Biochemist: The target is the protein with UniProt accession A7TQS6: MNEDGSVCNKILIAFQDNDQIANLKESVLGEVFRLDKANTNHDENIIKGLTWSTKYYEVRYDLYVDTFDDFEEWCKDLISSEYDDLREVLSGIIVIDSYTMEKDKIDQNKLLGQLGSVLQDKFFVFMNTNKDISQDVIDELNDDNSMQLTSDSGNSVEIINYHNVSNLKLNQYNEKIGFERVREIIDTCEWSGGHRVQTVEAKADSTDVDLESVFNRLKEARLKYLEIEDEDEREQFALEISNEFAEFLQ

The starting design is a 99-residue minibinder: MSTEELLEELQRLWEEASSTDDPEKFRELLERMLELAQEAMELAENTEDPELREEFREAMERLIKFIQRAIDAVDNGDLRRARRYLMWIEHLMLLYIGK

Structure prediction before any mutation:
């Protein structure tokens, strides 16, 4: 709802066009954005006037739903300078497609890195529909991506398995996976124009949590994580930060 | 036509364009939007505050750029790309035009 001319937040979600797309849309839009068929036409390209609510804040946003045939072509478009202004208005991007380990067919990792570098502070999620890629492999890919982007020049993609074939709730680092991880990323992304949630929690702290404070804590933790050279210390730090934000966000 | 009337007409055209499945009608609506954005840029010269005048002109130039890109995409047969630009056109209209 753009009634006052305030900036309305935007999320771009893009699905590879395949014979499972209707099922993928129903699942992802339902699980991540709480949109079911009774309340929302999943065939629309724009779903407006949505509310993202956490225990601590509420924001308004629109969801832009795109489809594509070829990831390389779609990704190159989004990377190009022609799309600079379009990328500026996004809070983040979610792509749903099959991740491939066969690098000679599509240099997918290179494209993901290039798109991540132009997204800056905006979140970037690749939801992988390839059942053959285990969570441990996903964890290694995400670690490698994070280490390669140690500068402030961009944001790394996070690859998240759509399928939970191992039926796990947490990965080897005690981090959320699947849809819960996607929601966690959105919970902590850089929103504009956020509104403080009316405090409805029975367990009251003396003060409401400030969204900007949460965001700054996450930025600080990320920078400290990158400064730690010892791998064991780095892992312990990540576990501590995960626990801290789990308590903070629920 | 006043600035408020231009914004209302642009919004109406955008809503109609976002709901049409006919590529020829879609293109016609985009062309009408382009005409209105160009008219709005001319009206920007009547804004008394120099800083506000420049901000409005820059917003209209960006809006015109995206509408033209959408028209070009339709002409190349790439309706998915044209509709993607339509999503951004709405954001620019709300961010820059009347607020």
């Amino acid at each position: 709802m753009n009634e006052d001319g305030s900036v309305c937040n935007k999320i771009l979600i893009a699905f590879q066009d395949n014979d499972q797309i209707a099922n993928l849309k129903e699942s992802v839009l339902g699980e991540v954005f709480r949109l079911d068929k009774a309340n929302t036409n999943h065939d629309e390209n724009i779903i407006k006037g949505l509310t993202w609510s956490t225990k601590y804040y509420e924001v308004r946003y629109d969801l832009y739903v795109d489809t594509f045939d070829d990831f390389e072509e779609w990704c190159k478009d989004l990377i190009s300078s022609e799309y600079d202004d379009l990328r500026e208005v996004l809070s983040g991007i979610i792509v749903i497609d099959s991740y491939t380990m066969e690098k000679d067919k599509i240099d997918q990792n290179k494209l993901l890195g290039q798109l991540g570098s132009v997204l800056q502070d905006k979140f970037f999620v690749f939801m992988n529909t390839n059942k053959d890629i285990s969570q441990d492999v996903i964890d290694e890919l995400n670690d490698d991506n994070s280490m390669q982007l140690t500068s402030d020049s961009g944001n790394s993609v996070e690859i998240i398995n759509y399928h939970n074939v191992s039926n796990l709730k947490l990965n080897q680092y005690n981090e959320k996976i699947g849809f819960e991880r996607v929601r966690e990323i959105i919970d902590t992304c850089e929103w504009s124009g956020g509104h403080r949630v009316q405090t409805v929690e029975a367990k009251a702290d003396s003060t409401d949590v400030d969204l900007e404070s949460v965001f700054n804590r996450l930025k600080e933790a990320r920078l400290k994580y990158l400064e730690i050279e010892d791998e064991d210390e780095r892992e312990q730090f990540a576990l501590e930060i995960s626990n801290e934000f789990a308590e903070f966000l629920q | 036509m006043s600035t408020e009337e231009l914004l209302e007409e642009l919004q109406r055209l955008w809503e109609e364009a976002s709901s049409t499945d006919d590529p020829e009608k879609f293109r016609e609506l985009l062309e009408r939007m382009l005409e209105l954005a160009q008219e709005a840029m001319e009206l920007a010269e009547n804004t008394e505050d120099p800083e506000l005048r420049e901000e409005f002109r820059e917003a209209m130039e960006r809006l015109i750029k995206f509408i033209q890109r959408a028209i070009d995409a339709v002409d190349n047969g790439d309706l998915r790309r044209a509709r993607r630009y339509l999503m951004w056109i709405e954001h620019l209209m709300l961010l820059y035009i009347g607020k």

Where do they meet?

Structural biologist: The binder lays its fourth helix across the target's strands and helices, with support from its first and third. The site includes hydrophobic L12, I46, Y64, L86 and V89, acidic D17, D66, E82 and D85, and basic K10 and K48. All structures and outcomes here are computed predictions, not measurements. Each mutant is compared with the template, the best design so far.

Biochemist: What does R81D do?

Structural biologist: The binder's R81, on helix 4, forms a salt bridge with the target's D77. With the charge reversed, predicted affinity is about the same. D81 finds no steady partner, though a few packing contacts appear elsewhere. That bridge seems dispensable, and the starting design remains the template.

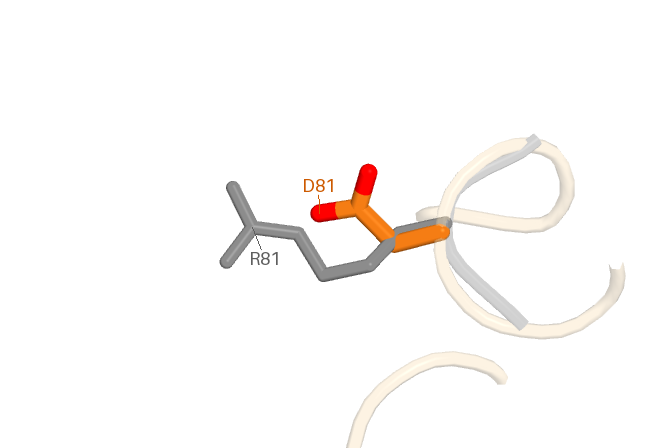
R81D is shown with the old side chain gray and the new one orange; target residues, otherwise blue, are too distant to appear. These views use one predicted model apiece and draw its polar contacts as dashes; the description keeps to bonds found in a majority of the models.

Biochemist: And H91Q, further along that helix?

Structural biologist: H91 rests against the target's V89. The mutant ranks about level, so it isn't kept. Glutamine reaches the target's K10, Y64, L86 and V89 and hydrogen-bonds to Y64, but the cost of burying a polar amide may cancel those gains.

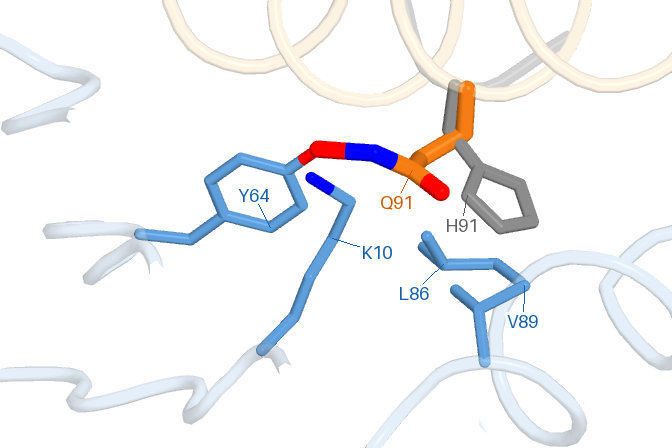
H91Q is shown with target residues K10, Y64, L86 and V89.

Biochemist: What about Y85R?

Structural biologist: Y85, also on helix 4, lies against the target's E82 and Y83 and hydrogen-bonds to E82. This mutant is a poorer predicted binder, and tyrosine stays. The modelled pose is too uncertain to assign new contacts, so lost aromatic packing is only a possible explanation.

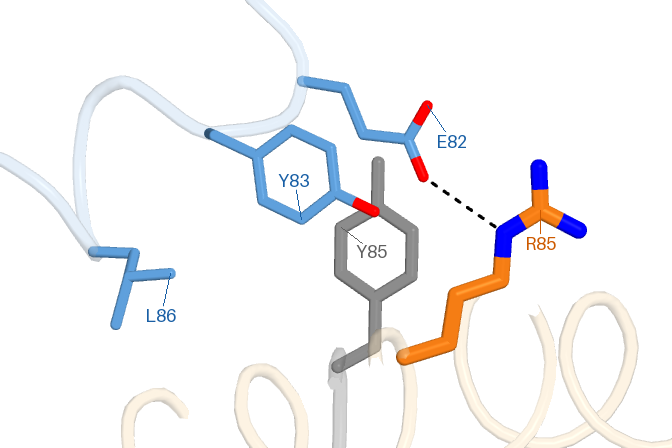
Y85R is shown with target residues E82, Y83 and L86.

Biochemist: Back at position 91, how does H91M fare?

Structural biologist: It replaces the same histidine beside the target's V89. Predicted affinity increases, and this becomes the template. Methionine nestles among the target's Y64, L86, V89 and L90, while the binder's W88, E90 and L92 gain packing against L12, Y64 and L86, respectively. A flexible nonpolar chain probably suits this hydrophobic patch better than histidine or glutamine does.

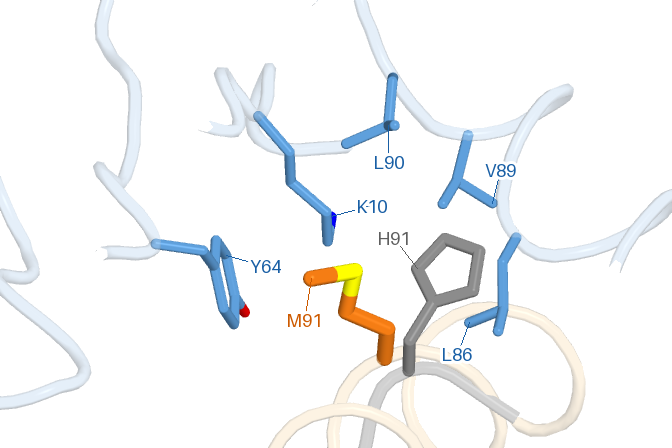
H91M is shown with target residues K10, Y64, L86, V89 and L90.

Biochemist: What happens with L95F?

Structural biologist: L95, near the end of helix 4, touches the target's D85 and V89. The ranking hardly moves, and the template stands. Phenylalanine keeps both contacts and adds E88, but the binder's R80 loses a salt bridge to D69, and its W88 loses contact with L78. Those changes may offset each other.

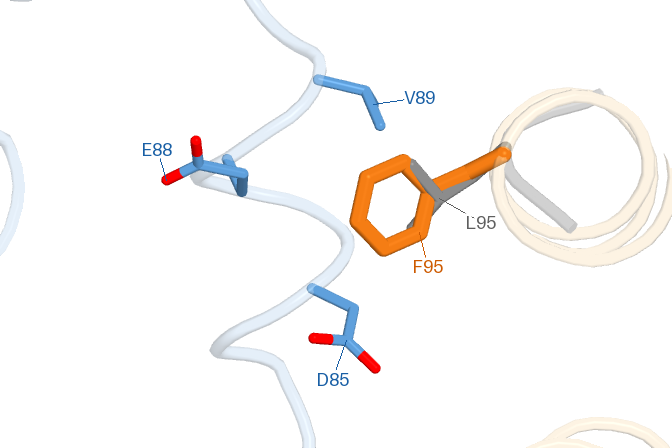
L95F is shown with target residues D85, E88 and V89.

Biochemist: And R81Y?

Structural biologist: In the current template, R81 pairs with the target's E73. Predicted affinity is essentially unchanged, so the mutation is left behind. Tyrosine only grazes the target's D69 and E73. Together with R81D, this suggests that the position contributes little.

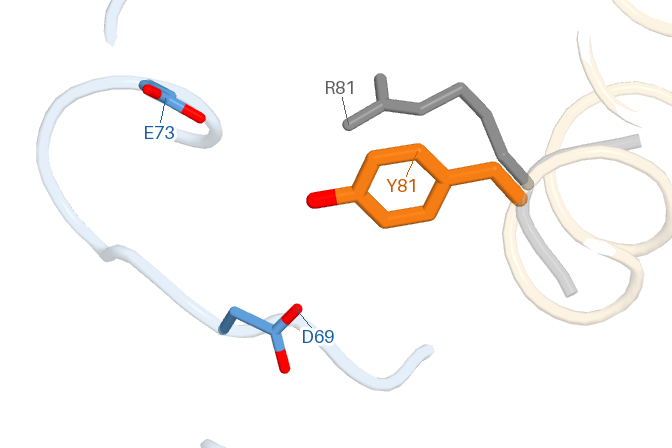
R81Y is shown with target residues D69 and E73.

Biochemist: How about L95M?

Structural biologist: Leucine again starts against the target's D85 and V89. The mutant is neither a better nor a poorer predicted binder, and isn't adopted. Like phenylalanine, methionine keeps those contacts and extends to the target's E88, which apparently offers little benefit.

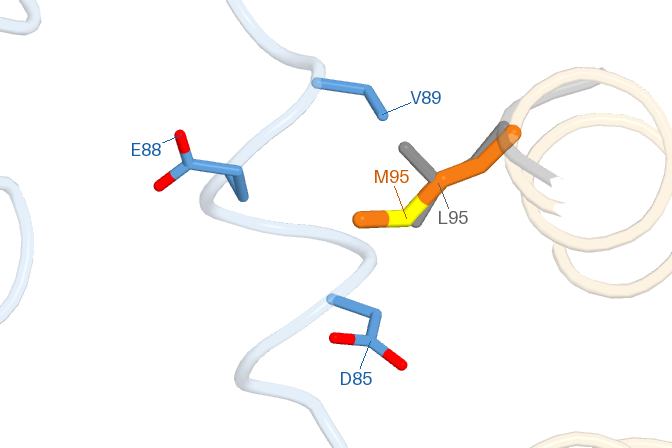
L95M is shown with target residues D85, E88 and V89.

Biochemist: And L95I?

Structural biologist: This swaps the leucine on the target's D85 and V89 for its isomer. The mutant ranks higher and becomes the template, now carrying H91M+L95I. Isoleucine retains both partners and adds the target's L86, while the binder's E90 gains contact with I46 and its M91 with K10. Branching nearer the backbone may direct its bulk toward the hydrophobic patch, whereas phenylalanine and methionine reach toward E88.

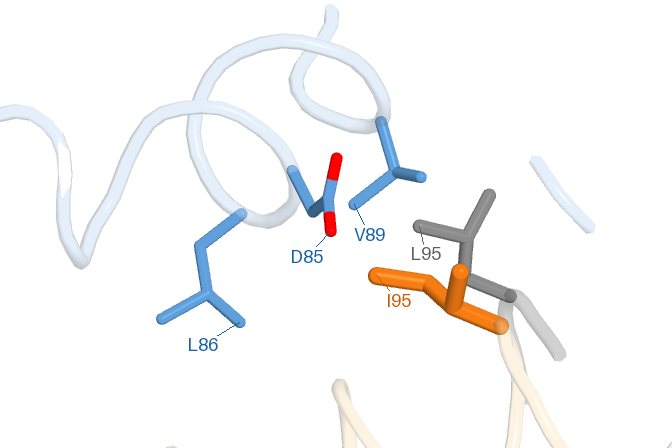
L95I is shown with target residues D85, L86 and V89.

Biochemist: What does W14F+L94M do?

Structural biologist: W14, on helix 1, leans on the target's I46, and L94, on helix 4, just brushes K10, K48 and Y64. Predicted affinity decreases, so neither mutation is kept. F14 still meets I46, and M94 settles against K10. However, the binder's M91 loses K10, I95 loses L86, and Y96 loses its hydrogen bond to D85. Those losses may explain the drop, but neither mutation can be blamed individually.

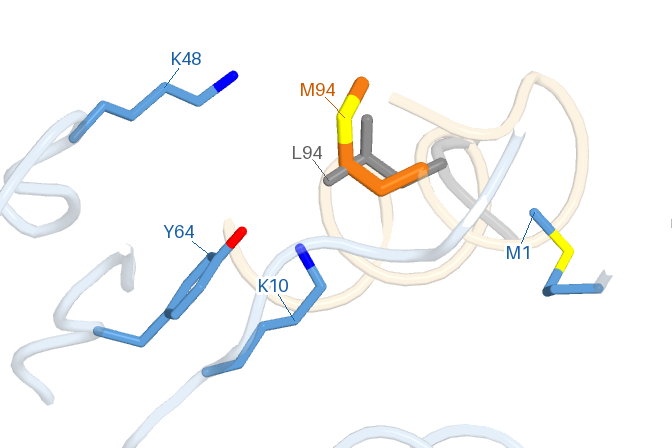
L94M is shown with target residues M1, K10, K48 and Y64.

Biochemist: What about R69N+R80E?

Structural biologist: Both arginines form salt bridges to the target, R69 from helix 3 to E82, and R80 from helix 4 to D17. The mutant ranks lower and is set aside. N69 has no stable contact, and E80 puts a negative charge near D17. Lost attraction and added repulsion are plausible causes, though the two mutations' effects can't be separated.

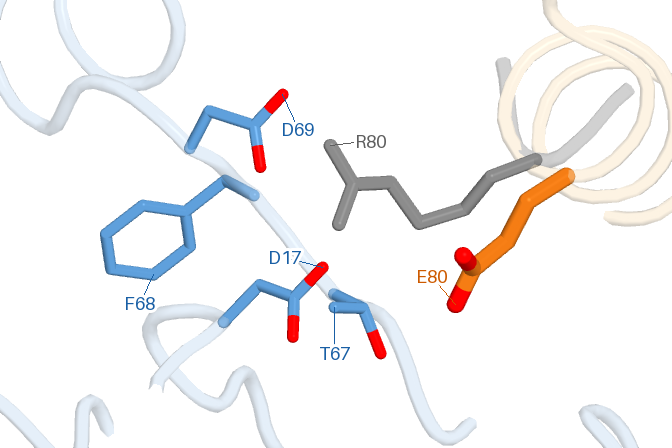
R80E is shown with target residues D17, T67, F68 and D69.

Biochemist: How does R84I+L94D fare?

Structural biologist: R84, on helix 4, lies against the target's D66, forms a salt bridge with it and hydrogen-bonds to the backbone of T67. L94 only skims the target's K10, K48 and Y64. This is a far better predicted binder, and both mutations enter the template. I84 keeps the packing against D66 without the polar bonds, while D94 forms a salt bridge with K10. Aspartate plausibly suits that basic neighborhood, and isoleucine may cost less to immobilize than arginine. Neither appears alone, so the credit belongs to the pair.

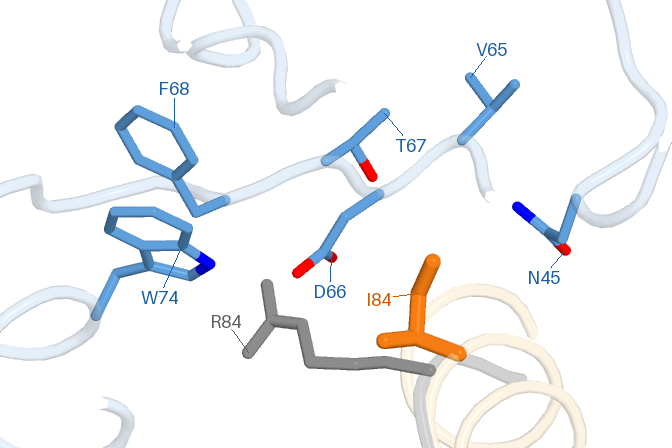
R84I is shown with target residues N45, V65, D66, T67, F68 and W74.

Biochemist: And K65R?

Structural biologist: K65, on helix 3, sits against the target's E82 and forms a salt bridge with it. Predicted affinity holds about steady, and lysine stays. Arginine makes the same interactions, so either positive side chain seems to serve.

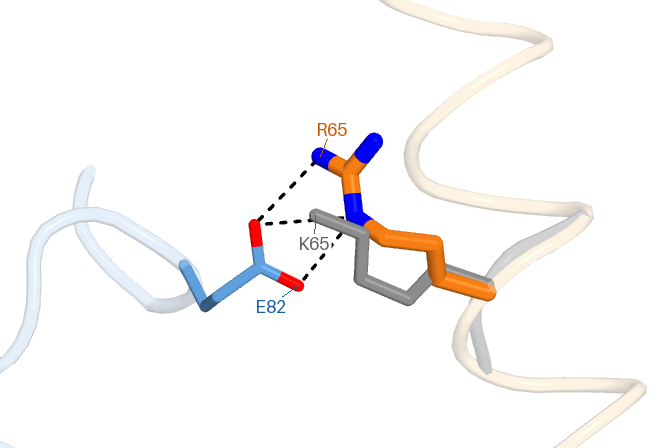
K65R is shown with target residue E82.

Biochemist: What happens with R80K+M91W?

Structural biologist: R80 pairs with the target's D17, and M91 contacts K10, Y64, L86, V89 and L90. The mutant ranks lower, leaving the template as it is. Lysine preserves the bridge, and tryptophan keeps methionine's partners while adding L12. On helix 3, though, the binder's R62 loses its hold on E82, and F66 loses L86. The bulky ring might disturb neighboring packing, but an effect of the shorter lysine can't be excluded.

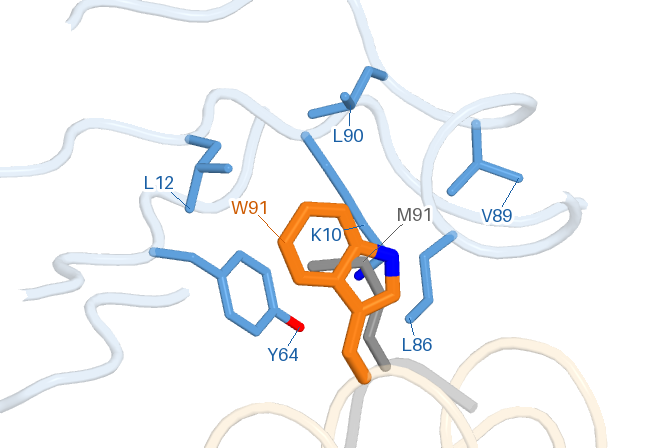
M91W is shown with target residues K10, L12, Y64, L86, V89 and L90.

Biochemist: What about W88F+Y96H?

Structural biologist: Both are on helix 4. W88 sits among the target's L12, L78, Y83 and L86, while Y96 touches D85 and hydrogen-bonds to it. The mutant ranks about the same and isn't carried forward. Phenylalanine keeps all those partners except L78, and histidine keeps the hydrogen bond without the packing. The smaller rings seem to preserve enough of each role.

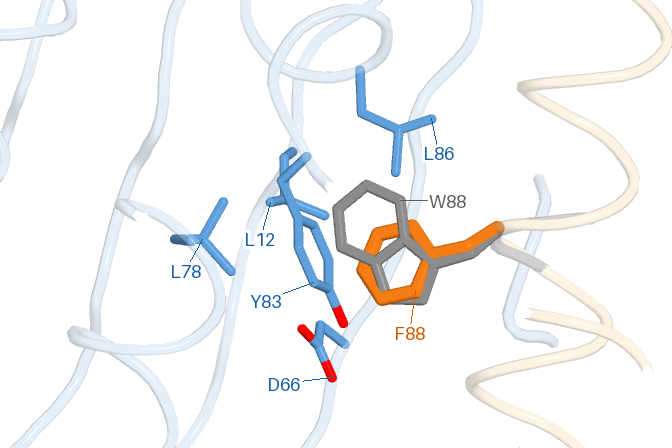
W88F is shown with target residues L12, D66, L78, Y83 and L86.

Biochemist: Which design is best overall?

Structural biologist: The one carrying R84I+H91M+L94D+L95I, which ranks far higher than the start: MSTEELLEELQRLWEEASSTDDPEKFRELLERMLELAQEAMELAENTEDPELREEFREAMERLIKFIQRAIDAVDNGDLRRARIYLMWIEMLMDIYIGK

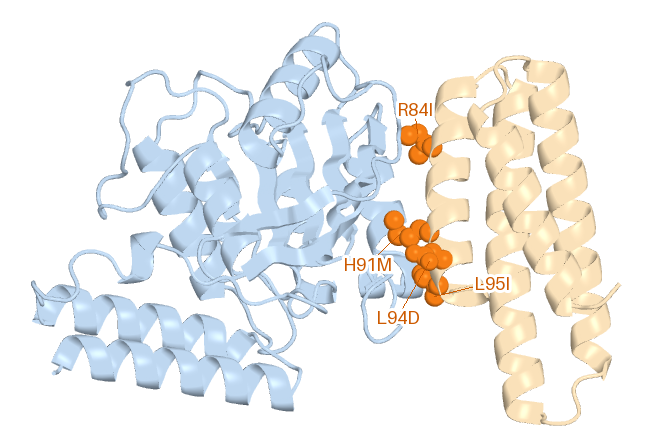
The whole complex is shown with the target pale blue, the binder pale orange and the side chains from R84I+H91M+L94D+L95I as orange spheres.

Biochemist: So what does this target want from a binder?

Structural biologist: The predictions favor a nonpolar face on helix 4 covering the target's L12, Y64, L86 and V89, with an aromatic ring at binder position 88, flexible methionine at 91 and branched isoleucine at 95. The binder's M87 extends that face toward I46, though no mutant varies it. Isoleucine at 84 together with aspartate at 94, facing the target's K10, gives the largest predicted gain.

Around that core, the predictions favor keeping positive binder side chains at 65 and 69 near the target's E82, and at 80 near D17, while position 81 tolerates quite different residues. They argue against Y85R and the pairs W14F+L94M, R69N+R80E and R80K+M91W. Extra bulk or extra contacts alone don't reliably raise predicted affinity; shape and charge appear to need to match the patch they face.